The target was uL22, a protein of the bacterial large ribosomal subunit.

Target sequence: MAEFKAHKHSVRMSPRKGRLVADLIRGKKVGEAVAILKNLETTCAEPILKTLNSAVANAHYQNEQNSELNVNLDALFVKSILIDGGTILKRMTPRAKGSGYKILKRTSHITIVVADCK

The binder was a nanobody, starting from this sequence: QVKLQESGGGLVQPGESLTLSCAVSVRDFSSYDLGWYRQAPGKQREMVASIILGYLEFYLDSVKGRFTVSRDNTKNTVKLQMNSLKPEDTAIYYCNASRYRDGRRYNYWGQGTQVTVSS

Backbone model:
């Protein structure tokens, strides 16, 4: 079983919301996962889809570099997807009437592994 | 029987554009991965652009931003738009269709069309 991995770090995405999306595609064939992600209205879908596409790209690239590898791209499935909490960005907004306030911007790290059949 | 026929090759000057087209004679066109490959004299055939899994486009680094691959599932055609052509793009360009059956990848090739960019 060949495996291909991709990462995307410091994504402006809530880890909690990202994990909900991750759960929808874990274990799915790549084609099904892409269809799910494209039909979601959440902003979390795009960075996850980009990461999935990168993992598939790694499989395709290795197929083109090694004629003996012969990975069946149609059989690729999402073996694992992990959403880890990243750095929280803290911002102060100036106010004309005095004190600012903090804005918290959550980030995530995405790791996707795709594999060809078993 | 799978048949691929390329068209649109020719002689152009640097900076010009050319569109290659490939007609693919199959019943289930949407199930194929499609690509364009090229081979210059004395070099190995290399992948220039491909569309896999029906949607993912890949490009050779040297052609990114200049070449665009597309497919039309209603006309069973795949096209390669080549902009800003350079002398190093001179080669025979081959259309490829592939799919997996019974754990094997089957590749079908056209006869090729010559693209020459004058130096």
């Amino acid at each position: 079983m060949a495996e291909f991995k991709a990462h995307k770090h410091s994504v402006r995405m809530s880890p909690r919301k990202g994990r909900l999306v991750a759960d929808l595609i874990r274990g799915k064939k790549v084609g099904e996962a892409v269809a799910i992600l494209k039909n979601l209205e959440t902003t979390c879908a795009e960075p996850i889809l980009k990461t999935l596409n990168s993992a598939v790209a790694n499989a395709h690239y290795q197929n083109e570099q090694n004629s003996e590898l012969n990975v069946n791209l149609d059989a690729l499935f999402v073996k694992s997807i992990l959403i880890d909490g990243g750095t929280i960005l803290k911002r102060m907004t100036p106010r004309a009437k005095g004190s600012g306030y903090k804005i918290l911007k959550r980030t995530s790290h995405i790791t996707i592994v795709v594999a060809d059949c078993k | 029987q799978v048949k691929l026929q390329e068209s649109g090759g020719g002689l152009v000057q640097p900076g010009e554009s050319l569109t290659l087209s490939c007609a693919v004679s199959v019943r289930d066109f949407s199930s194929y991965d499609l690509g364009w490959y090229r081979q210059a004299p004395g070099k190995q055939r290399e992948m220039v652009a491909s569309i896999i899994l029906g949607y993912l486009e890949f490009y050779l680094d040297s052609v990114k931003g200049r070449f665009t691959v597309s497919r039309d599932n209603t006309k069973n055609t795949v096209k390669l738009q080549m902009n800003s052509l350079k002398p190093e793009d001179t080669a025979i360009y081959y259309c490829n269709a592939s799919r997996y059956r019974d754990g094997r990848r089957y590749n079908y090739w056209g006869q090729g069309t010559q693209v020459t960019v004058s130096s």

Residues are numbered sequentially along each chain, without an antibody numbering scheme. The site on the target combined a helical surface, including V30, V34, N53, V56, A57, H60, Y61 and E64, with the N70–V71–N72 loop and the adjoining L73 and D74. The nanobody's CDR2 lay against the helices, and its CDR3 met the loop. All structures and binding effects here were computed, not measured, and may be mistaken.

The first variant, G103S in CDR3, scored below the starting design, which remained the parent. The glycine had only grazed target N70, and the serine variant could not be placed reliably. Glycine allows backbone shapes that other residues resist, which may have mattered in this loop.

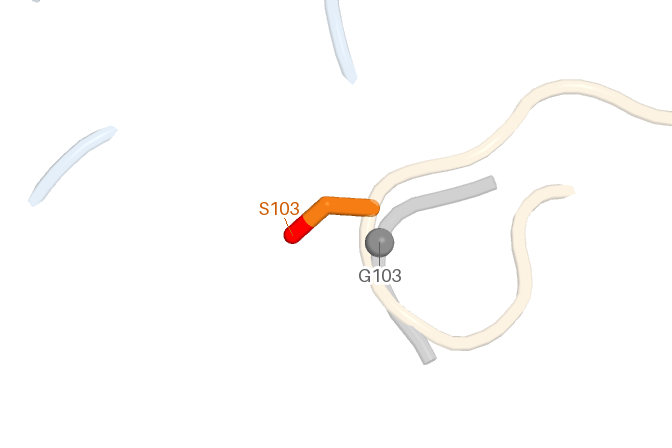
G103S is shown with the old residue gray and the new one orange; target residues, blue in close-ups, are too distant to appear. Here and below, any dashes link polar atoms that lie close in one sampled model; the text counts only contacts that most of the models share.

Y55P in CDR2 was predicted to bind worse. The tyrosine had rested against target V34 and hydrogen-bonded to target N53. No dependable complex emerged with proline, which lacks both the aromatic ring and the hydroxyl and also restricts the backbone.

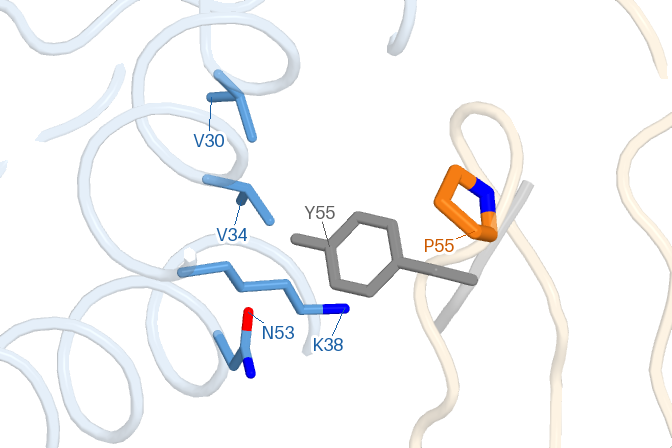
Y55P is shown with target V30, V34, K38 and N53.

L53H/Y100N was computed to be unfavorable. In the parent, L53 of CDR2 touched target L73 and D74, while Y100 of CDR3 covered target V71 and N72 and hydrogen-bonded to the V71 backbone. Both mutations reduced nonpolar surface, but the variant's placement was uncertain and neither could be blamed alone.

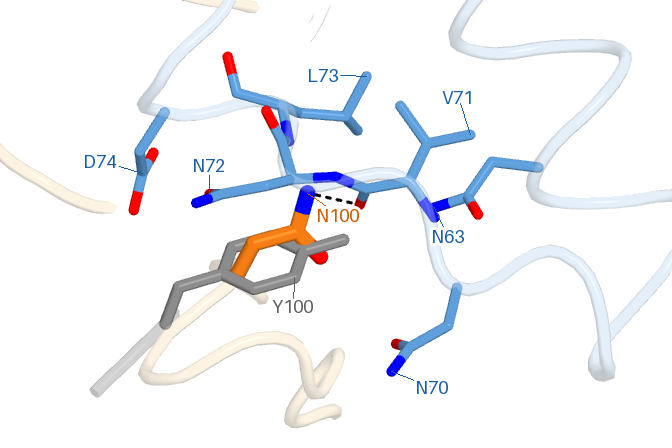
Y100N is shown with target N63 and N70 through D74.

D33N/Y100F scored far above the parent and replaced it. In CDR1, D33 had put a negative charge near target D74, whereas the neutral asparagine just brushed L73 and D74. F100 gave up the tyrosine's hydrogen bond but lay along target N70, V71 and N72. Elsewhere, binder M47 reached target H60, binder L53 reached target V30, and the binder's G103 backbone bonded to target N70. Relief of charge repulsion and a better fit on the loop were both plausible contributors.

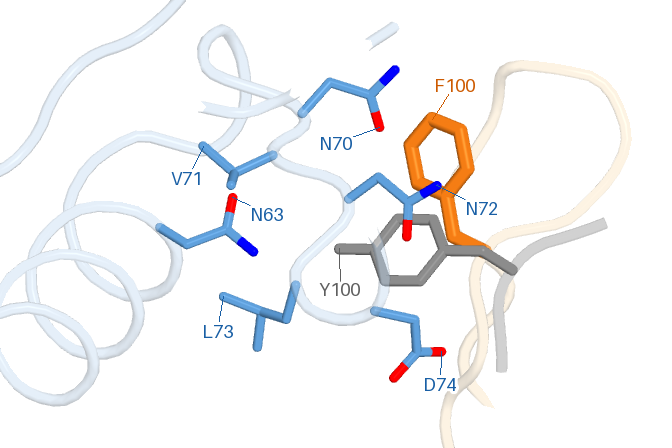
Y100F is shown with target N63 and N70 through D74.

L53R, made on this new parent, was predicted to bind far worse. Leucine had nestled against target V30, L73 and D74. Arginine formed a salt bridge with D74 but left the two hydrophobic residues, and binder Y55 lost its hydrogen bond to target N53. The charge pair apparently could not make up for the lost nonpolar fit.

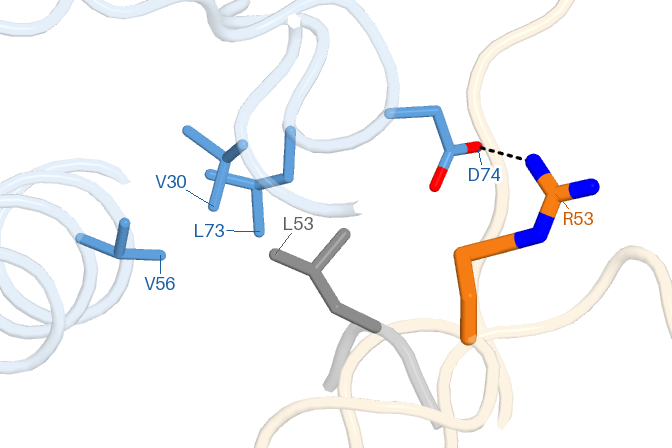
L53R is shown with target V30, V56, L73 and D74.

L53F/L56I scored far below the parent and gave no trustworthy structure. Binder L53 had occupied the patch around target V30 and L73, and binder L56 had leaned on target N53 and V56. Both replacements were still hydrophobic, suggesting that shape mattered at one or both positions.

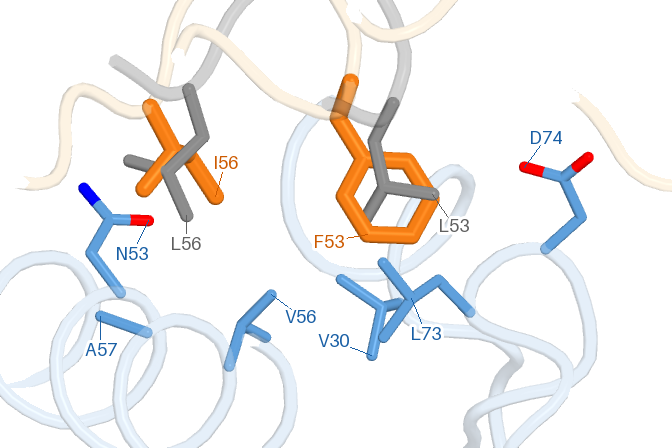
L53F/L56I is shown with target V30, N53, V56, A57, L73 and D74.

Y55W/R105A was computed to be strongly unfavorable. Tryptophan kept the contact with target V34 but not the hydrogen bond to target N53. In CDR3, alanine preserved the backbone hydrogen bond to target N70 but removed the salt bridge to target E64. The nanobody also shifted, separating its I52 from target L73 and its F58 from target H60. Either lost polar interaction might have helped hold it in position.

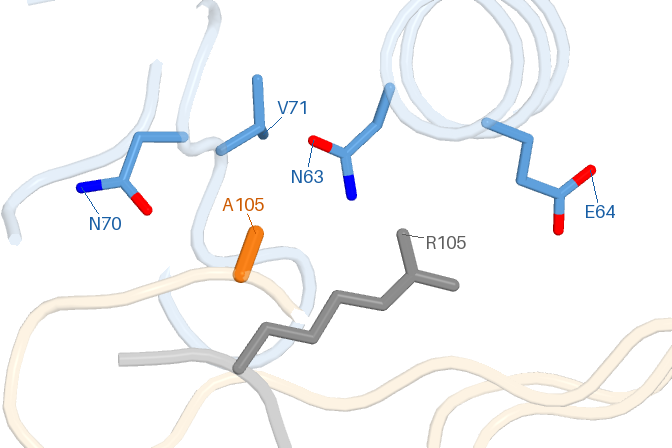
R105A is shown with target N63, E64, N70 and V71.

S31L/Y106R was predicted to bind better, and both mutations were carried forward. Position 31 in CDR1 made only glancing contact with target D74 before and after, and position 106 in CDR3 had no persistent partner in either form. The contacts did not explain the gain.

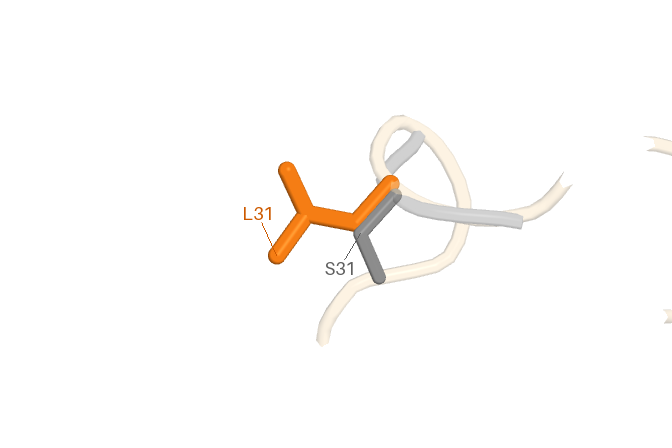
S31L is shown, with no target residue near enough to draw.

N33D/F100N scored far below the updated parent, and its binding geometry was unresolved. It restored the acid that had sat near target D74 and removed the ring covering target N70 through N72. Repulsion, lost packing or both could have been responsible.

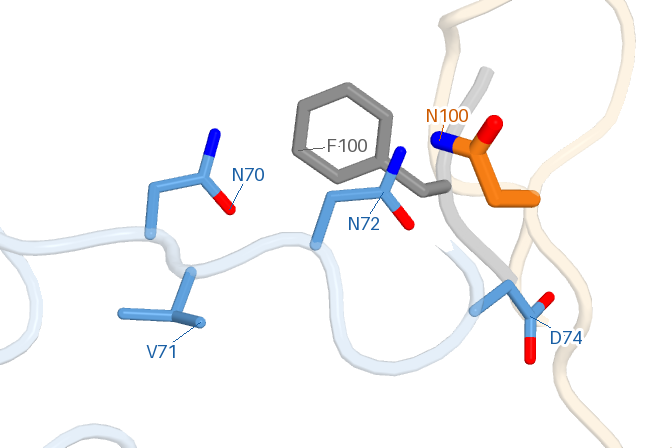
F100N is shown with target N70, V71, N72 and D74.

F58A/G103P was computed to be highly unfavorable, with no reliable model of the complex. F58 in CDR2 had lain against target A57 and H60, which alanine may have been too short to cover. Proline could also have distorted CDR3 where the G103 backbone had bonded to target N70.

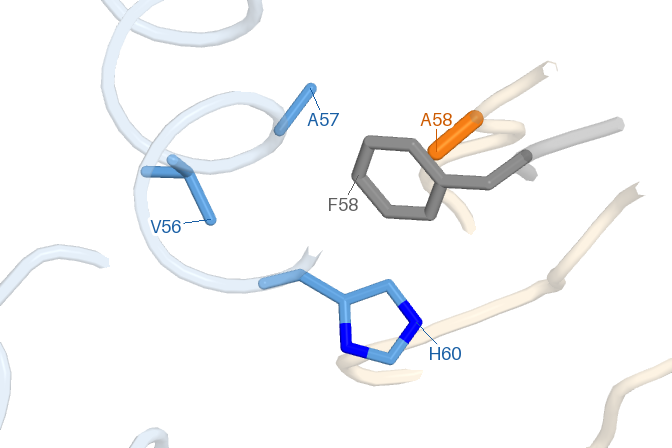
F58A is shown with target V56, A57 and H60.

L31Y/L56V was predicted to bind worse. Tyrosine lost the faint contact that L31 had made with target D74. The shorter valine still touched target V56 but no longer reached target N53. Leucine's length may therefore have been useful, although its effect was not isolated.

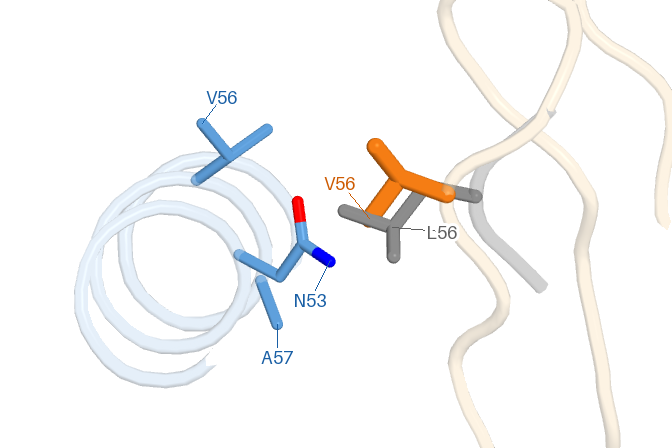
L56V is shown with target N53, V56 and A57.

F58Y/F100N scored below the parent. Y58 stayed on target H60 and exchanged target A57 for Y61, while binder L56 picked up A57. N100 retained only N72 of the three target loop residues that phenylalanine had covered, a possible source of the decline.

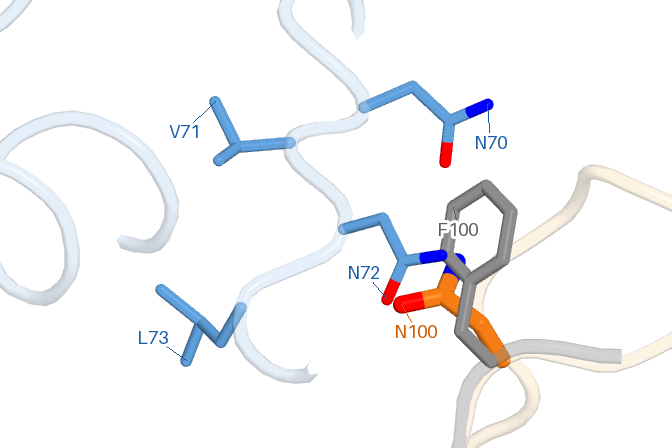
F100N is shown with target N70, V71, N72 and L73.

F100L/R104P was predicted to bind much worse, and no convincing placement was found. Leucine removed the flat ring from the target loop. R104 had merely skimmed target N70, so any harm from proline more likely involved the shape of CDR3 than a lost contact.

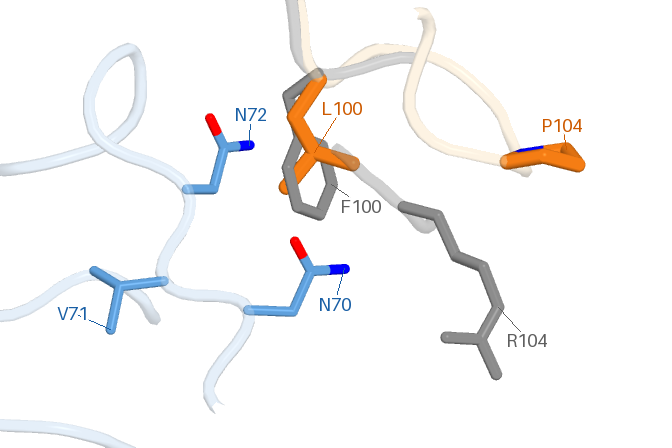
F100L/R104P is shown with target N70, V71 and N72.

F100Y/R106Y, which restored two starting residues, scored far below the parent. Y100 hydrogen-bonded to the target V71 backbone and, through its own backbone, to target D74, which also bonded to binder N33. However, the backbones of binder G103 and R105 both lost their bonds to target N70. Position 106 still had no lasting contact. The bonds to N70 may have been worth more than those gained, though an indirect effect of R106Y remained possible.

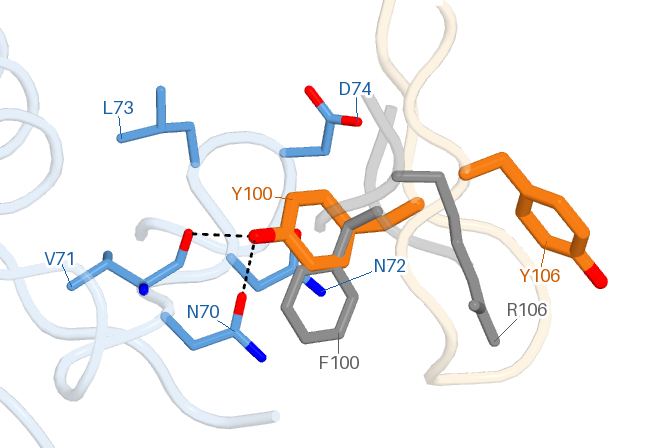
F100Y/R106Y is shown with target N70 through D74.

F58W/F100N scored about level with the parent, which was kept. N100 again touched only target N72. Tryptophan met target H60 and Y61, binder M47 gained Y61, and binder L56 gained target A57, while binder Y37 lost its packing against target E64. This variant differed from F58Y/F100N only at position 58, so tryptophan seemed to suit that background better than tyrosine, perhaps through its fit near Y61.

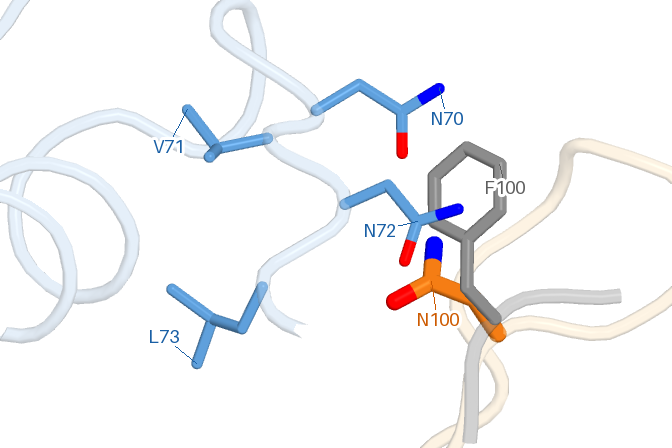
F100N is shown beside target N70, V71, N72 and L73.

I52T/F100L was computed to be strongly unfavorable. In CDR2, I52 had spanned target H60 and L73; threonine kept L73 and hydrogen-bonded to target D74 but let go of H60. L100 held only N70 of the target loop, and binder L53 lost target V30. The added polar bond apparently failed to offset the thinner packing.

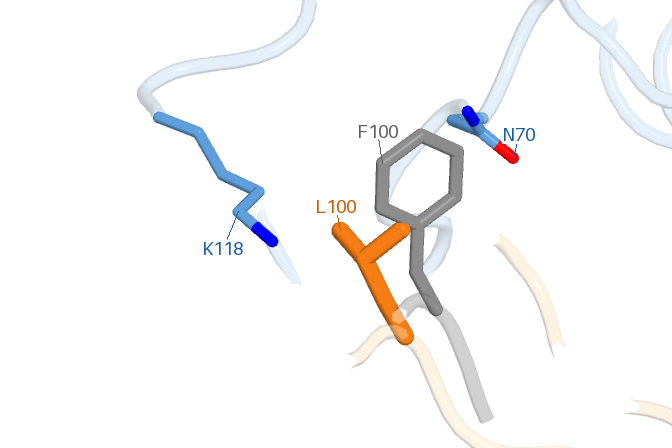
F100L is shown with target N70 and K118, with the old binder laid onto the new pose.

L53F/R104K was predicted to bind far worse. Phenylalanine kept leucine's contacts with target V30, L73 and D74 and added target V56 and L76, while lysine, like arginine, scarcely met target N70. These contacts did not account for the drop. The ring might have crowded the site, consistent with the earlier L53F variant, but it was never tested alone.

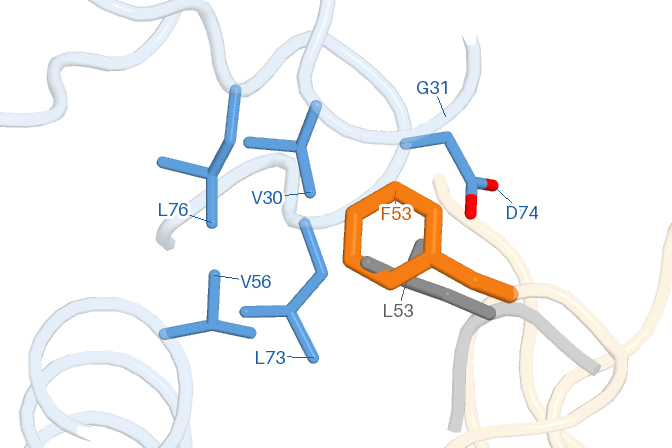
L53F is shown with target V30, G31, V56, L73, D74 and L76.

F100R scored below the parent. Arginine hydrogen-bonded to target N70 and to the backbones of N70 and V71, but of phenylalanine's packing partners it kept only N72. Binder R105 also lost its backbone bond to N70. This single mutation suggested that a nonpolar ring across the loop served better than extra hydrogen bonds from a flexible, charged side chain.

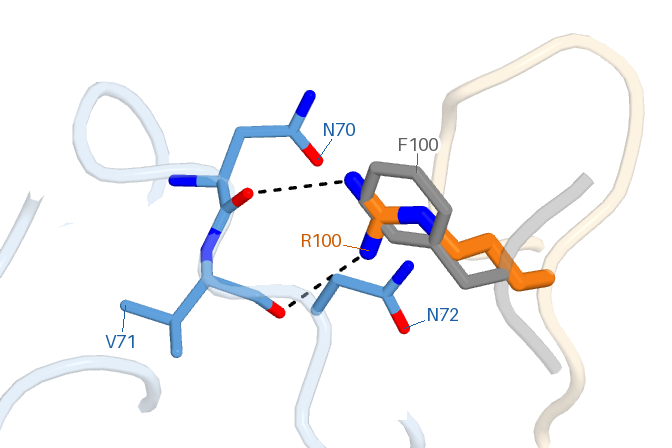
F100R is shown with target N70, V71 and N72.

F58V was predicted to bind better and became the parent. Valine kept target A57 and H60 and added Y61. Binder S50 now settled against H60, while framework M47 drew away from target H60 and E64. The compact, branched side chain may have let this part of CDR2 sit more snugly on the helix.

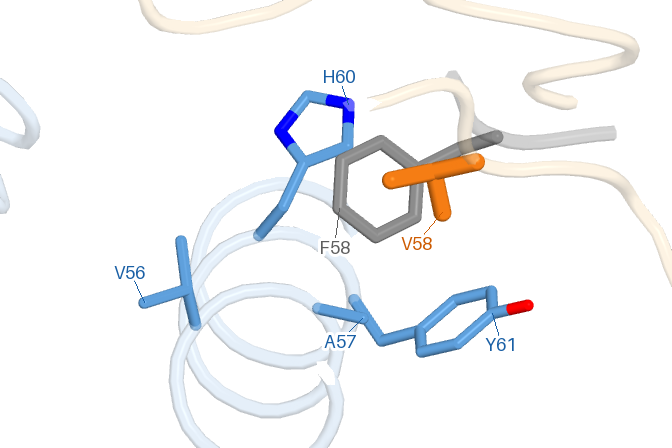
F58V is shown with target V56, A57, H60 and Y61.

The best design overall carried S31L/D33N/F58V/Y100F/Y106R. It was predicted to bind far better than the start, and its interface was modelled with confidence.

Final sequence: QVKLQESGGGLVQPGESLTLSCAVSVRDFSLYNLGWYRQAPGKQREMVASIILGYLEVYLDSVKGRFTVSRDNTKNTVKLQMNSLKPEDTAIYYCNASRFRDGRRRNYWGQGTQVTVSS

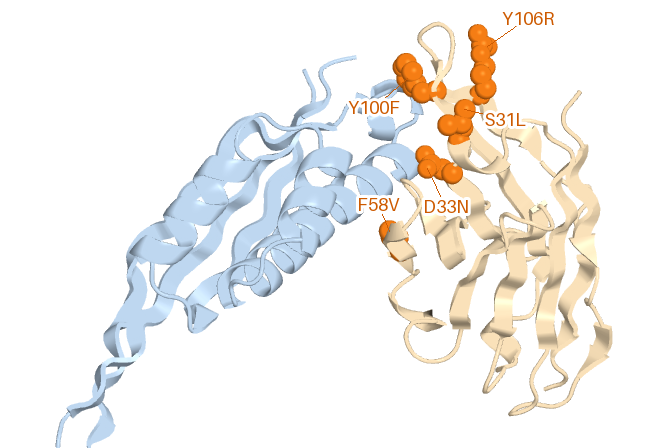
The final complex is shown with the target pale blue, the binder pale orange and the side chains that differ from the start as orange spheres.

Against this target, the predictions favored a closely fitted, largely hydrophobic CDR2. Binder I52 spanned target H60 and L73, binder L53 met target V30, L73 and D74, and binder L56 lay along target N53, V56 and A57. At binder position 58, valine was preferred to phenylalanine beside target A57, H60 and Y61, though the tryptophan variant suggested that small size was not required. Around this core ran hydrogen bonds from binder Y55, S50, Y37 and the Y59 backbone to target N53, H60, E64 and Y61, respectively.

On the target's N70–N72 loop, the favored arrangement had phenylalanine at binder position 100, backbone bonds from binder G103 and R105 to N70, and a salt bridge from R105 to target E64. A neutral binder residue 33 near target D74 accompanied the largest gain, and binder L31 and R106 helped as a pair for reasons that stayed unclear. The predictions argued against arginine at binder position 53 or 100 and serine at 103. With less certainty, because the mutations came in pairs, they also disfavored an acid at 33 and a ring at 53. Every variant that put proline in a binding loop scored lower, as did those that traded nonpolar packing for a new hydrogen bond or salt bridge, except where the trade ran the other way: the most strongly favored variant gave up a side-chain hydrogen bond and covered more of the target.